# Designing an antibody Fv against an acyl carrier protein

The target is an acyl carrier protein from Actinomycetes, possibly just one domain of it: MTLQPTTSPLDVEELRAVVADALELPVEEVTDDARFKEDLDVDSLISLEIAVRIEEQYGIRIDDSDLADLGSFRRIAELVRDRVASRSAA

The starting Fv, with its heavy chain (HC) and light chain (LC) each numbered sequentially: VH: EVQLVESGGGLVQPGRSLRLSCTTSGFTFNTYGMSWFRQAPGKGLEWVGFILSKTFGYTAEYAAFVKGRFTISRDDSRSIAYLQMTSLKPEDTAVYYCSRPVLRDFDKRYWGQGTLVTVSS VL: DILMTQTPLSLSVTPGQPASISCKSSQSVVKGDGYTYLYWYLQKPGQSPQLLIYEGSNRASGVPERFSGSGSGTDFTLKIRRVEAEDVGVYYCMQTVQLPATFGQGTKVEIK

The predicted pose of the binder on its target:
């Protein structure tokens, strides 16, 4: 493992499991572009639960301004990647 | 207690290669990314690059001045991060620091004490 | 690359008096997500850098309350309410909104 870092940017399936658990849905229903409110009939307040789970799992902060971005898995994955990279650079 | 210790610095001729090591202890290395910084004598700080943890695919990013010449890697089994430097130039003369980033709000930022690399003929 | 400009580059302060350091970036260090990617470091003589302020205004663990960070967009300020002898060193601002991450030139703070 030592000298050839992989190019995989994020363990997306680990993150998908965290989100699916917060949504209380089967992981296979949480596709990249499924909209939580419109497509999965999820309460709009669930974004707060997702934020708590992500903060606990990845140690990043999620502000109220981020909540609009938590409406699909693709948006969540982009947010997590960006915040981890920025903190890792700092 | 968290410790980061850089090693492998020294005097080297232009065009040669050198590998720096950042030996760590006192924390769960494999859950953190690792960063490298440098500081030329009498000058300011400069970001060199980072490598992320396995969770993020060991993604590495570099400053433009070193891209293509430097490679950051890690050995999670030994808790060591590396900076492989090739095609060294006099402008690369600096103290090189490794650092553990703050990923979580309660993390402390830790730096090594640095290792000096001098590139001159 | 984002240019970070610090003023002043040098500051001589009587103990107990305030100090203020400005950092201006060539582009916003606040993304559309509202997050601030601005950091302040202190490097004391002969030491490795230490983090003072992360993400614009948050004091890092163990940093005295006399240090505060403020600002938004492209203009940021580090303030030391009452400078102490142990605050001597070089202060740097740094952005991580865009790679490569970049530092300001540094501000040397001395006691007069």
């Amino acid at each position: 493992m030592t000298l050839q870092p992989t190019t995989s940017p994020l363990d997306v399936e680990e993150l998908r499991a965290v989100v699916a658990d917060a949504l209380e849905l089967p992981v296979e229903e949480v596709t990249d572009d499924a909209r939580f409110k419109e497509d999965l009939d999820v309460d709009s307040l669930i974004s707060l639960e997702i934020a708590v789970r992500i903060e606990e799992q990845y140690g990043i902060r999620i502000d109220d301004s981020d909540l609009a971005d938590l409406g699909s898995f693709r948006r969540i994955a982009e947010l997590v990647r960006d915040r981890v990279a920025s903190r890792s650079a700092a | 207690e968290v410790q980061l210790v850089e090693s492998g610095g020294g005097l080297v001729q232009p065009g040669r290669s050198l590998r720096l090591s950042c030996t760590t202890s006192g924390f769960t290395f494999n859950t953190y990314g690792m960063s490298w910084f440098r500081q030329a004598p009498g000058k300011g700080l400069e970001w060199v690059g980072f490598i992320l943890s396995k969770t993020f695919g060991y993604t590495a990013e570099y400053a433009a001045f070193v891209k293509g010449r430097f490679t950051i890697s890690r050995d999670d089994s030994r808790s060591i991060a590396y900076l492989q430097m090739t095609s060294l130039k006099p402008e690369d003369t600096a103290v090189y620091y490794c650092s553990r980033p703050v990923l979580r709000d309660f993390d402390k930022r830790y730096w090594g004490q640095g290792t000096l690399v001098t590139v001159s003929s | 690359d984002i240019l970070m400009t610090q003023t002043p580059l040098s500051l001589s302060v009587t103990p107990g008096q305030p100090a203020s350091i400005s950092c201006k970036s060539s582009q916003s260090v606040v993304k559309g997500d509202g997050y601030t990617y601005l950091y302040w470091y202190l490097q004391k003589p002969g030491q490795s850098p230490q983090l003072l302020i992360y993400e614009g205004s948050n004091r890092a663990s163990g940093v005295p309350e006399r240090f505060s960070g403020s600002g938004s967009g492209t203009d940021f300020t580090l303030k030391i309410r009452r400078v102490e002898a142990e605050d001597v060193g070089v202060y740097y601002c740094m952005q991580t909104v865009q790679l490569p991450a970049t530092f300001g030139q540094g501000t040397k703070v001395e006691i007069k």

All structures and binding effects here are computed predictions, not measurements.

## The target's C-terminal end and its surroundings

Rank HC Gly33Ser + HC Phe106Tyr + LC Thr96Ser against the starting design: which binds the target more strongly? The candidate is predicted to be stronger. It adopts a credible pose, which the start lacks. HC Ser33 in CDR-H1 hydrogen-bonds to target Ser88. LC Ser96 in CDR-L3 hydrogen-bonds with target Ser86 and packs against Ala89 and Ala90, while HC Tyr106 makes no lasting contact. Small hydroxyl side chains plausibly suit this serine- and alanine-rich helix end, though no change is tested alone. All three carry forward.

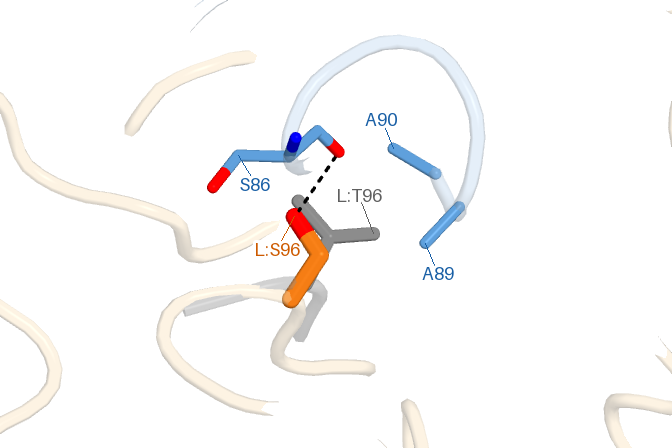
LC Thr96Ser beside target Ser86, Ala89 and Ala90, with the old side chain gray, the new one orange and target residues blue. The close-ups each come from a single predicted structure, whose polar contacts are dashed; the text goes by what most predictions agree on, which may be fewer bonds.

Is HC Ser33Gly + HC Gly57Val harmful or helpful? Harmful, the prediction suggests. Glycine at HC 33 gives up the hydrogen bond and packing with target Ser88. In CDR-H2, valine replaces a glancing contact along the target's N-terminal stretch with packing on Asp11. The missing hydroxyl is a likely cost, but the valine may contribute. Both changes are dropped.

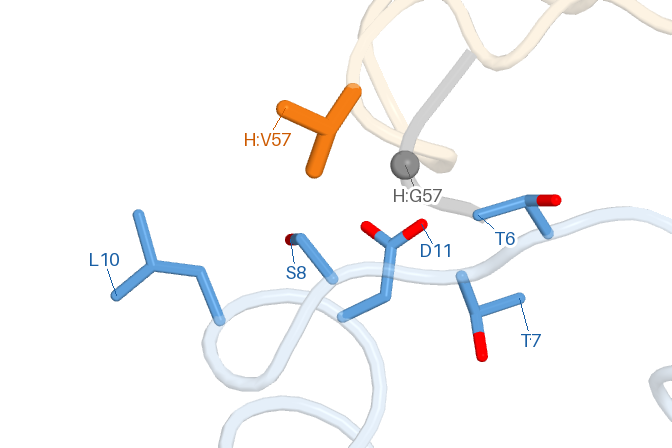
HC Gly57Val near target Thr6, Thr7, Ser8, Leu10 and Asp11.

Will HC Pro101Glu + LC Glu55Gln let the binder engage the target more strongly? No, far less strongly in the model, and no reliable pose remains. HC Pro101 in CDR-H3 normally rests against target Ser88, and LC Glu55 in CDR-L2 forms salt bridges with target Arg61 and Arg87. Neutral glutamine cannot supply that charge pairing, and losing proline may loosen the loop.

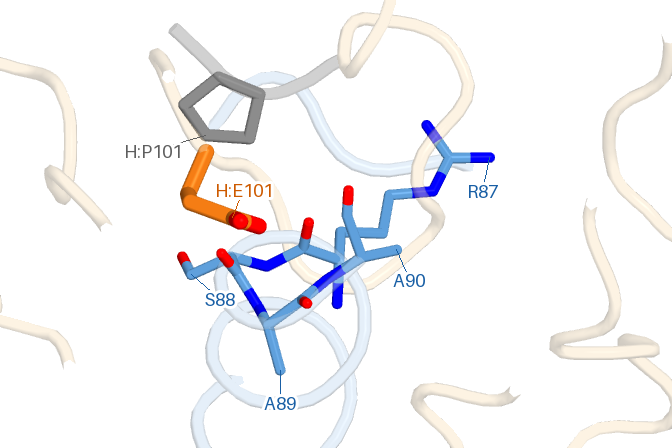
HC Pro101Glu, overlaid on the earlier design's pose, with target Arg87, Ser88, Ala89 and Ala90.

Does HC Gly57Phe + HC Pro101Arg leave the target bound more firmly than the best design so far does? No, predicted binding is much less firm, and the pose becomes uncertain. Phenylalanine adds bulk where glycine only brushes the target. Arginine replaces the compact proline against target Ser88, bringing positive charge near Arg87. Either could be responsible.

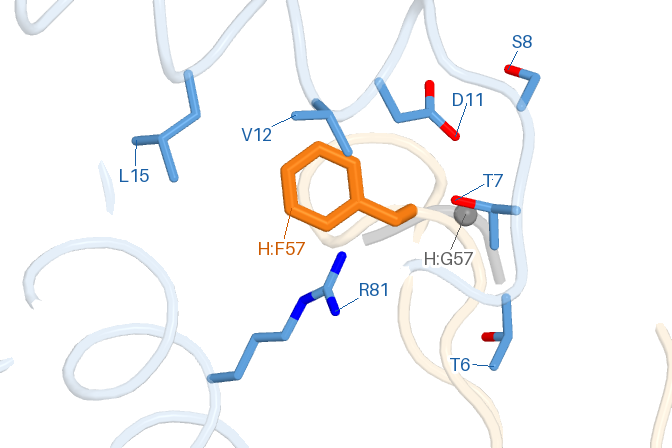
HC Gly57Phe with target Thr6, Thr7, Ser8, Asp11, Val12, Leu15 and Arg81.

## The central helix face and nearby arginines

Which binds more strongly, HC Phe56Asp + LC Tyr37Thr or the best design so far? The existing design, by a wide predicted margin; the candidate has no dependable pose. HC Phe56 covers target Tyr58, Val80 and Val84, a hydrophobic patch poorly suited to aspartate. LC Tyr37 in CDR-L1 hydrogen-bonds to target Arg83 and packs on Ser86, a reach threonine probably lacks.

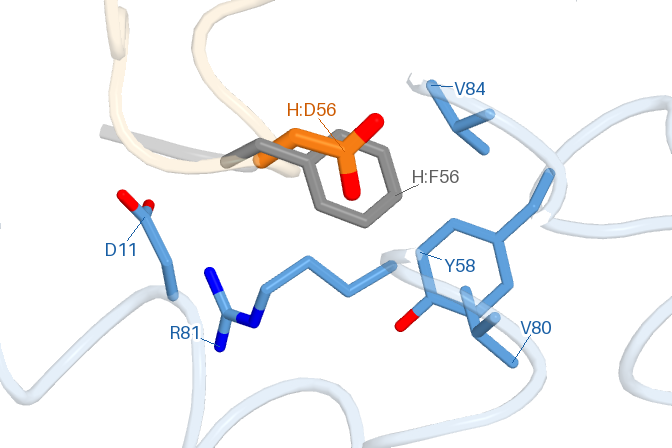
HC Phe56Asp, superimposed on the earlier pose, with target Asp11, Tyr58, Val80, Arg81 and Val84.

Is HC Asp105Gln + LC Leu99Ser harmful or helpful? Very harmful, according to the model, which no longer places the binder with confidence. HC Asp105 pairs with target Arg61 and Arg87, whereas LC Leu99 only grazes Ala89. Removing an acid beside those arginines is the more obvious suspect, although the leucine could support its own loop.

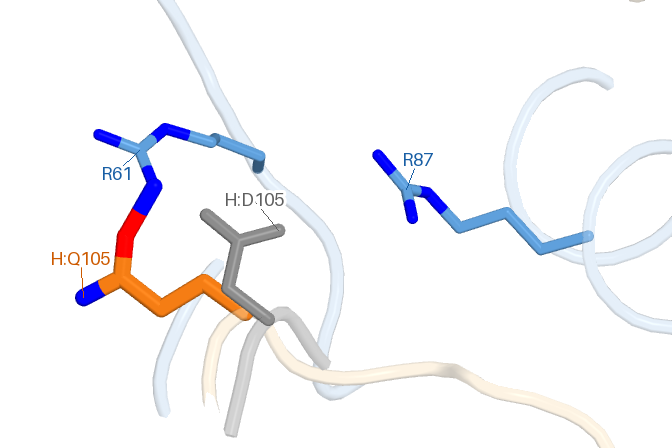
HC Asp105Gln beside target Arg61 and Arg87.

Will LC Tyr39Glu + LC Met94Trp strengthen the binder's hold? No, the predicted hold is far weaker, with no settled pose. Both original residues pack against the target's last residue, Ala90. Glutamate brings charge to that small nonpolar side chain, and tryptophan may crowd it.

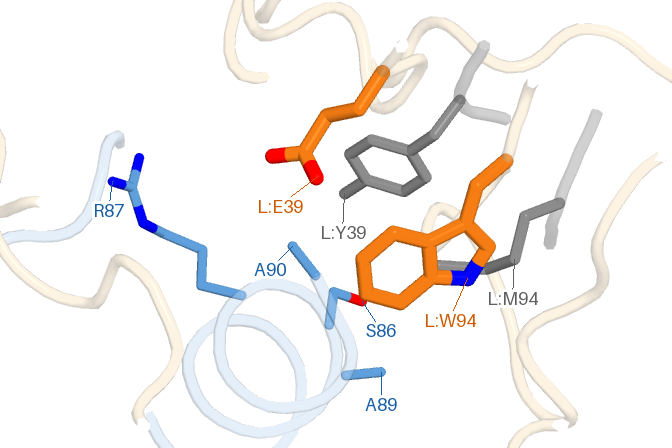
LC Met94Trp and LC Tyr39Glu with target Ser86, Arg87, Ala89 and Ala90.

Is the target held more firmly with HC Gly57Glu + HC Pro101Val + LC Tyr37Ile? No, much less firmly in the prediction, again without a trustworthy pose. Glutamate puts an acid near target Asp11, valine removes the proline against Ser88, and isoleucine cannot reproduce tyrosine's hydrogen bond to Arg83. Every replacement of HC Pro101 has fared badly, but always alongside other changes.

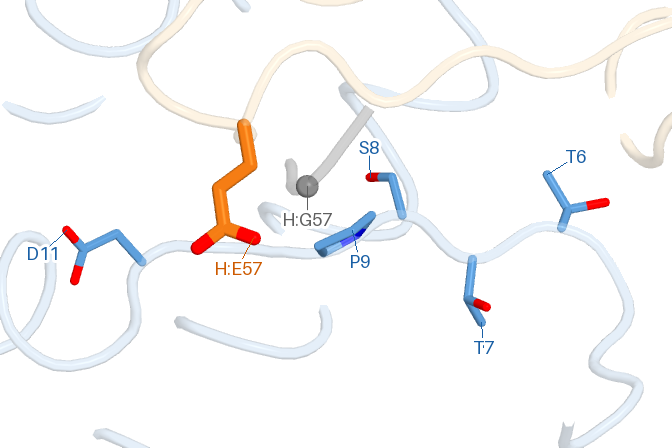
HC Gly57Glu near target Thr6, Thr7, Ser8, Pro9 and Asp11.

## The CDR-H2 and light-chain flanks

Rank HC Tyr58Asp + HC Val102Leu + LC Glu55Asp against the best design so far: which binds more strongly? Neither; their predicted binding looks equivalent. HC 58 loses its packing on target Pro5, and HC 102 still only skims Arg87. The shorter LC Asp55 keeps the salt bridge to target Arg61 but loses the one to Arg87.

Elsewhere, LC Tyr35 shifts its packing from target Arg83 to Arg87, which LC Tyr37 also meets. LC Gly32 gains a backbone hydrogen bond to target Ser65, while HC Arg104 loses one to Gly59. These trades may cancel, and the changes are not kept.

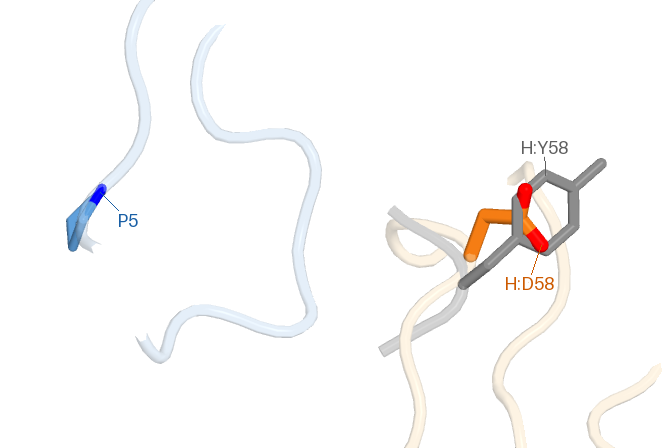
HC Tyr58Asp beside target Pro5.

Is LC Tyr35Ser + LC Ala101Pro harmful or helpful? Harmful, by prediction, and the pose is no longer well defined. LC Tyr35 hydrogen-bonds to target Arg61 and packs against Arg61, Asp63 and Arg83, a span serine cannot cover. LC Ala101 scarcely meets target Ala89, but proline could reshape CDR-L3. The pair does not show which matters more.

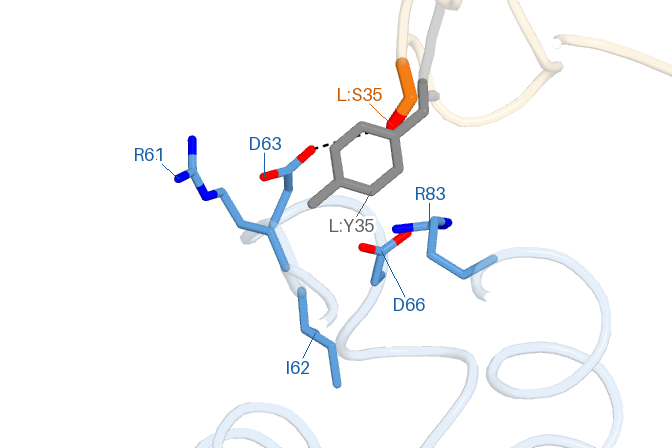
LC Tyr35Ser with target Arg61, Ile62, Asp63, Asp66 and Arg83.

Will HC Thr55His + LC Tyr35Thr let the binder engage the target more strongly? Yes, more strongly in the model, with a shifted pose. HC Thr55 packs only on target Tyr58; histidine keeps that contact, reaches Gln57 and hydrogen-bonds to Glu14. Its polar ring seems suited to this partly aromatic, partly acidic site. LC Thr35 gives up tyrosine's contacts and just brushes target Arg83 and Arg87, so the tyrosine is dispensable here.

HC Arg109 now packs on target Ala90, and LC Tyr54 on Arg61. The costs include backbone hydrogen bonds from HC Leu103 and HC Arg104, the bridge from HC Asp105 to target Arg61, and LC Glu55 moving near the like-charged target Asp63. Both changes carry forward.

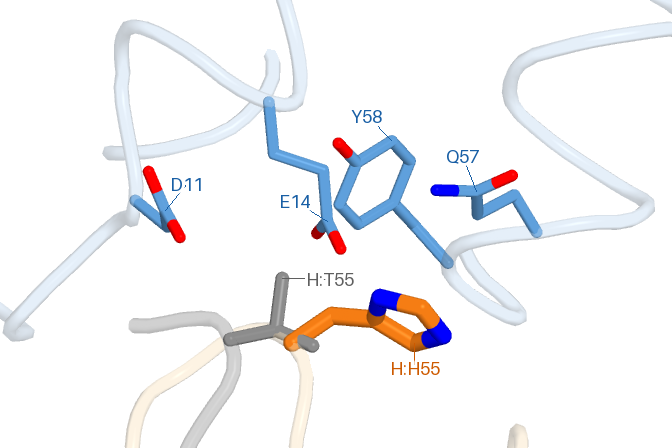
HC Thr55His with target Asp11, Glu14, Gln57 and Tyr58.

Does HC Gly57Tyr + LC Asp33Lys leave the target bound more firmly than the best design so far does? Yes, predicted binding is firmer. Where glycine only grazes target Pro9, tyrosine lies against Pro9, Leu10 and Asp11. LC 33 swaps a salt bridge with target Arg83 for one with Asp69, despite the nearby positive Arg75. HC His55 also gains a backbone hydrogen bond with target Asp11, and LC Tyr37 hydrogen-bonds to Arg83.

The earlier losses involving HC 57 therefore do not establish a need for glycine, since they had different partner changes and preceded the pose shift. Both changes are kept, with the credit unresolved.

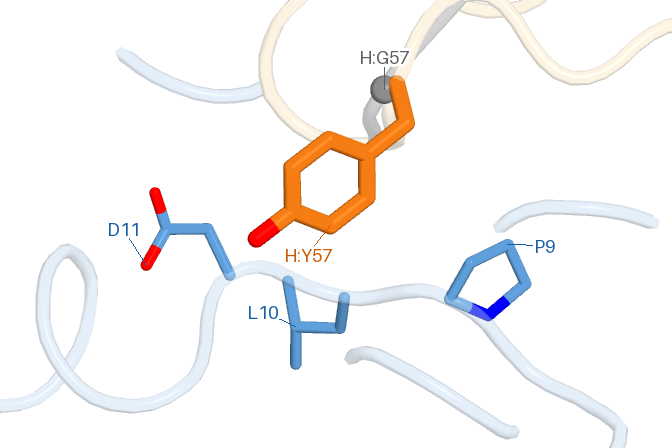
HC Gly57Tyr alongside target Pro9, Leu10 and Asp11.

## The hydrophobic patch beneath CDR-H2

Rank HC Phe56Trp + LC Thr35Asp against the best design so far: which binds more strongly? The existing design is predicted to be far stronger. HC Phe56 now contacts target Leu10, Tyr58, Val80 and Val84, whereas tryptophan meets only Val80 and Arg81. Neighboring HC His55 loses its hold on target Asp11 and Glu14. LC Asp35 turns a hydrogen bond with target Arg83 into a salt bridge, which apparently cannot compensate.

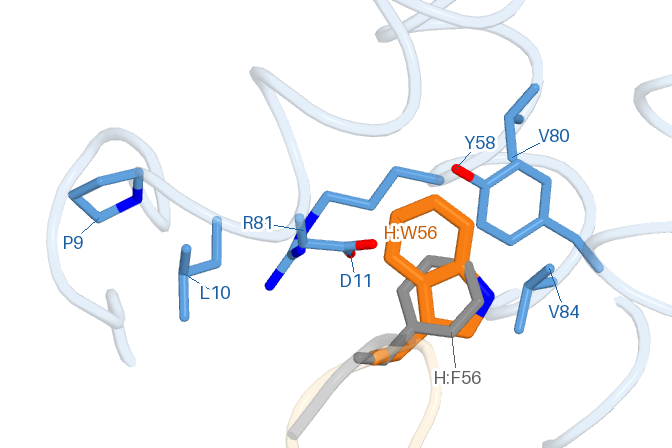
HC Phe56Trp with target Pro9, Leu10, Asp11, Tyr58, Val80, Arg81 and Val84.

Is HC Phe56Trp + HC Val102Pro + LC Ala101Pro harmful or helpful? Severely harmful in the prediction, leaving no credible pose. HC Val102 has no stable target contact and LC Ala101 hardly touches target Ala89, so the prolines could act through loop shape, while tryptophan enlarges the ring on the hydrophobic patch.

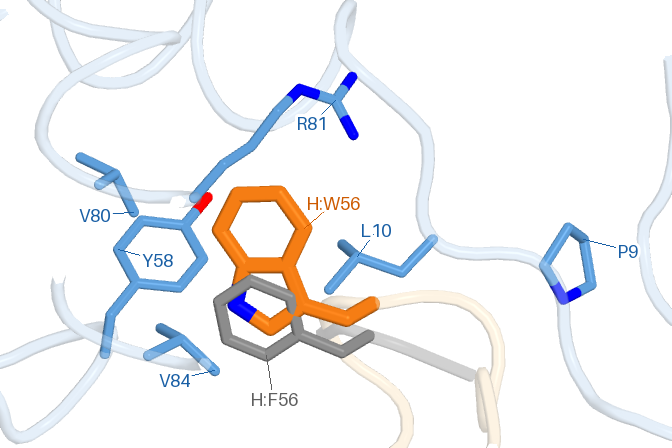
HC Phe56Trp with target Pro9, Leu10, Tyr58, Val80, Arg81 and Val84.

Will HC Phe56Trp + LC Ala101Pro improve engagement? No, modelled binding is much weaker. Tryptophan keeps phenylalanine's partners and adds target Pro9, and the new proline packs on Ala89. However, HC His55 loses its backbone bond with target Asp11, and HC Tyr57 leaves Leu10. The larger ring may be accommodated at its neighbors' expense.

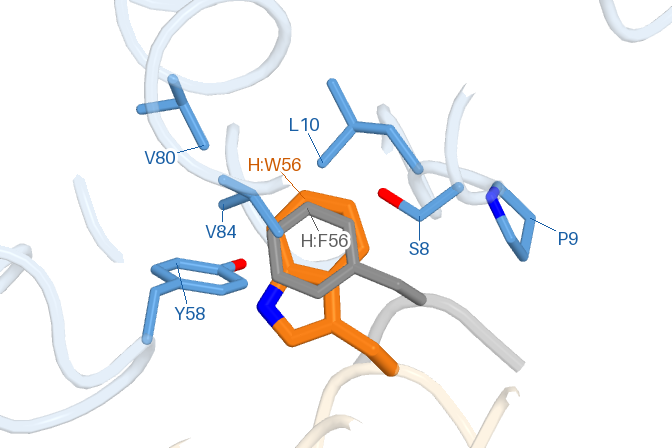
HC Phe56Trp with target Ser8, Pro9, Leu10, Tyr58, Val80 and Val84.

Is the target bound more firmly with HC Phe56Trp + LC Glu55Asp? No, far less firmly, the model suggests. Tryptophan loses target Leu10, and aspartate keeps the bridge to Arg87 but not Arg61. HC Tyr106 gains a hydrogen bond to target Arg61's backbone, and LC Tyr39 gains one to Arg87. These contacts do not fully explain so large a drop. LC Glu55Asp appeared in a neutral candidate earlier, which points tentatively to tryptophan.

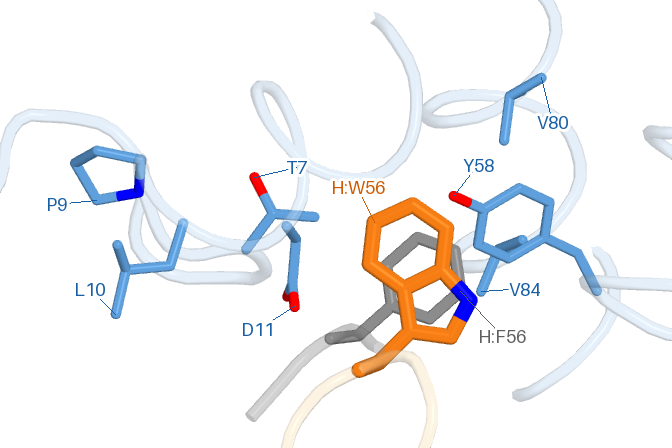
HC Phe56Trp with target Thr7, Pro9, Leu10, Asp11, Tyr58, Val80 and Val84.

Which binds more strongly, HC Phe56Trp + HC Val102Pro or the best design so far? The existing design, by a large predicted margin. The candidate has no reliable pose, like the other one carrying HC Pro102, which may distort CDR-H3. Tryptophan is never tested alone, but its poor showing with every partner suggests that phenylalanine fits the patch better.

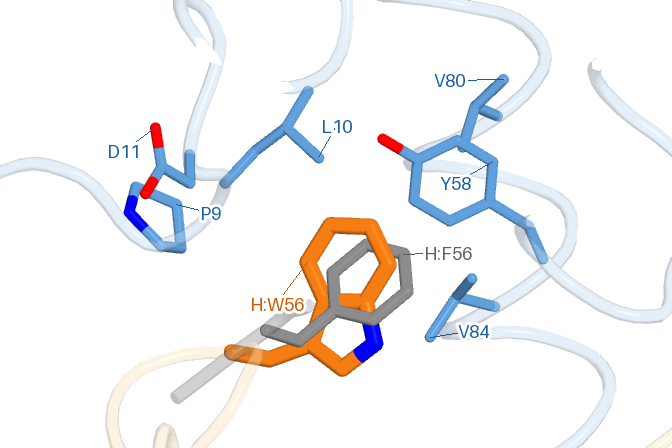
HC Phe56Trp with target Pro9, Leu10, Asp11, Tyr58, Val80 and Val84.

## What the target wants from a binder

The best design overall carries HC Gly33Ser + HC Thr55His + HC Gly57Tyr + HC Phe106Tyr + LC Asp33Lys + LC Tyr35Thr + LC Thr96Ser. It is predicted to bind far better than the start, with moderate confidence in the interface.

Its sequence is: VH: EVQLVESGGGLVQPGRSLRLSCTTSGFTFNTYSMSWFRQAPGKGLEWVGFILSKHFYYTAEYAAFVKGRFTISRDDSRSIAYLQMTSLKPEDTAVYYCSRPVLRDYDKRYWGQGTLVTVSS VL: DILMTQTPLSLSVTPGQPASISCKSSQSVVKGKGTTYLYWYLQKPGQSPQLLIYEGSNRASGVPERFSGSGSGTDFTLKIRRVEAEDVGVYYCMQSVQLPATFGQGTKVEIK

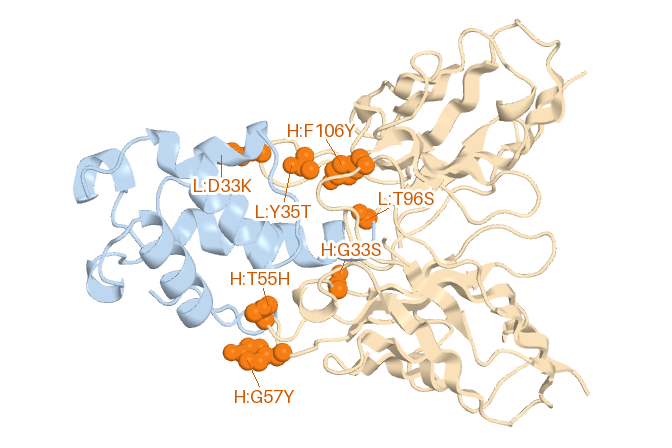
The whole final complex, with the target pale blue, the binder pale orange and side chains that differ from the start as orange spheres.

The predictions favor phenylalanine at HC 56 on the target's Leu10, Tyr58, Val80 and Val84 patch, flanked by histidine at HC 55 for Glu14 and tyrosine at HC 57 along Pro9 to Asp11. At the target's C-terminal end, they favor serines at HC 33 and LC 96 to hydrogen-bond with Ser88 and Ser86, proline at HC 101 against Ser88, and LC Tyr39 and LC Met94 against Ala90.

For the charged surface, they favor an acid at LC 55 facing target Arg61 and Arg87, lysine at LC 33 facing Asp69, and hydroxyls at LC 35 and LC 37 for Arg83. HC Tyr106 hydrogen-bonds to target Arg61, and HC Arg104 pairs with target Glu55.

They disfavor aspartate or tryptophan at HC 56, neutralizing LC Glu55 or HC Asp105, replacing HC Pro101 or LC Tyr37, and adding proline at HC 102 or LC 101. Because every candidate combines changes, each of these preferences remains an inference.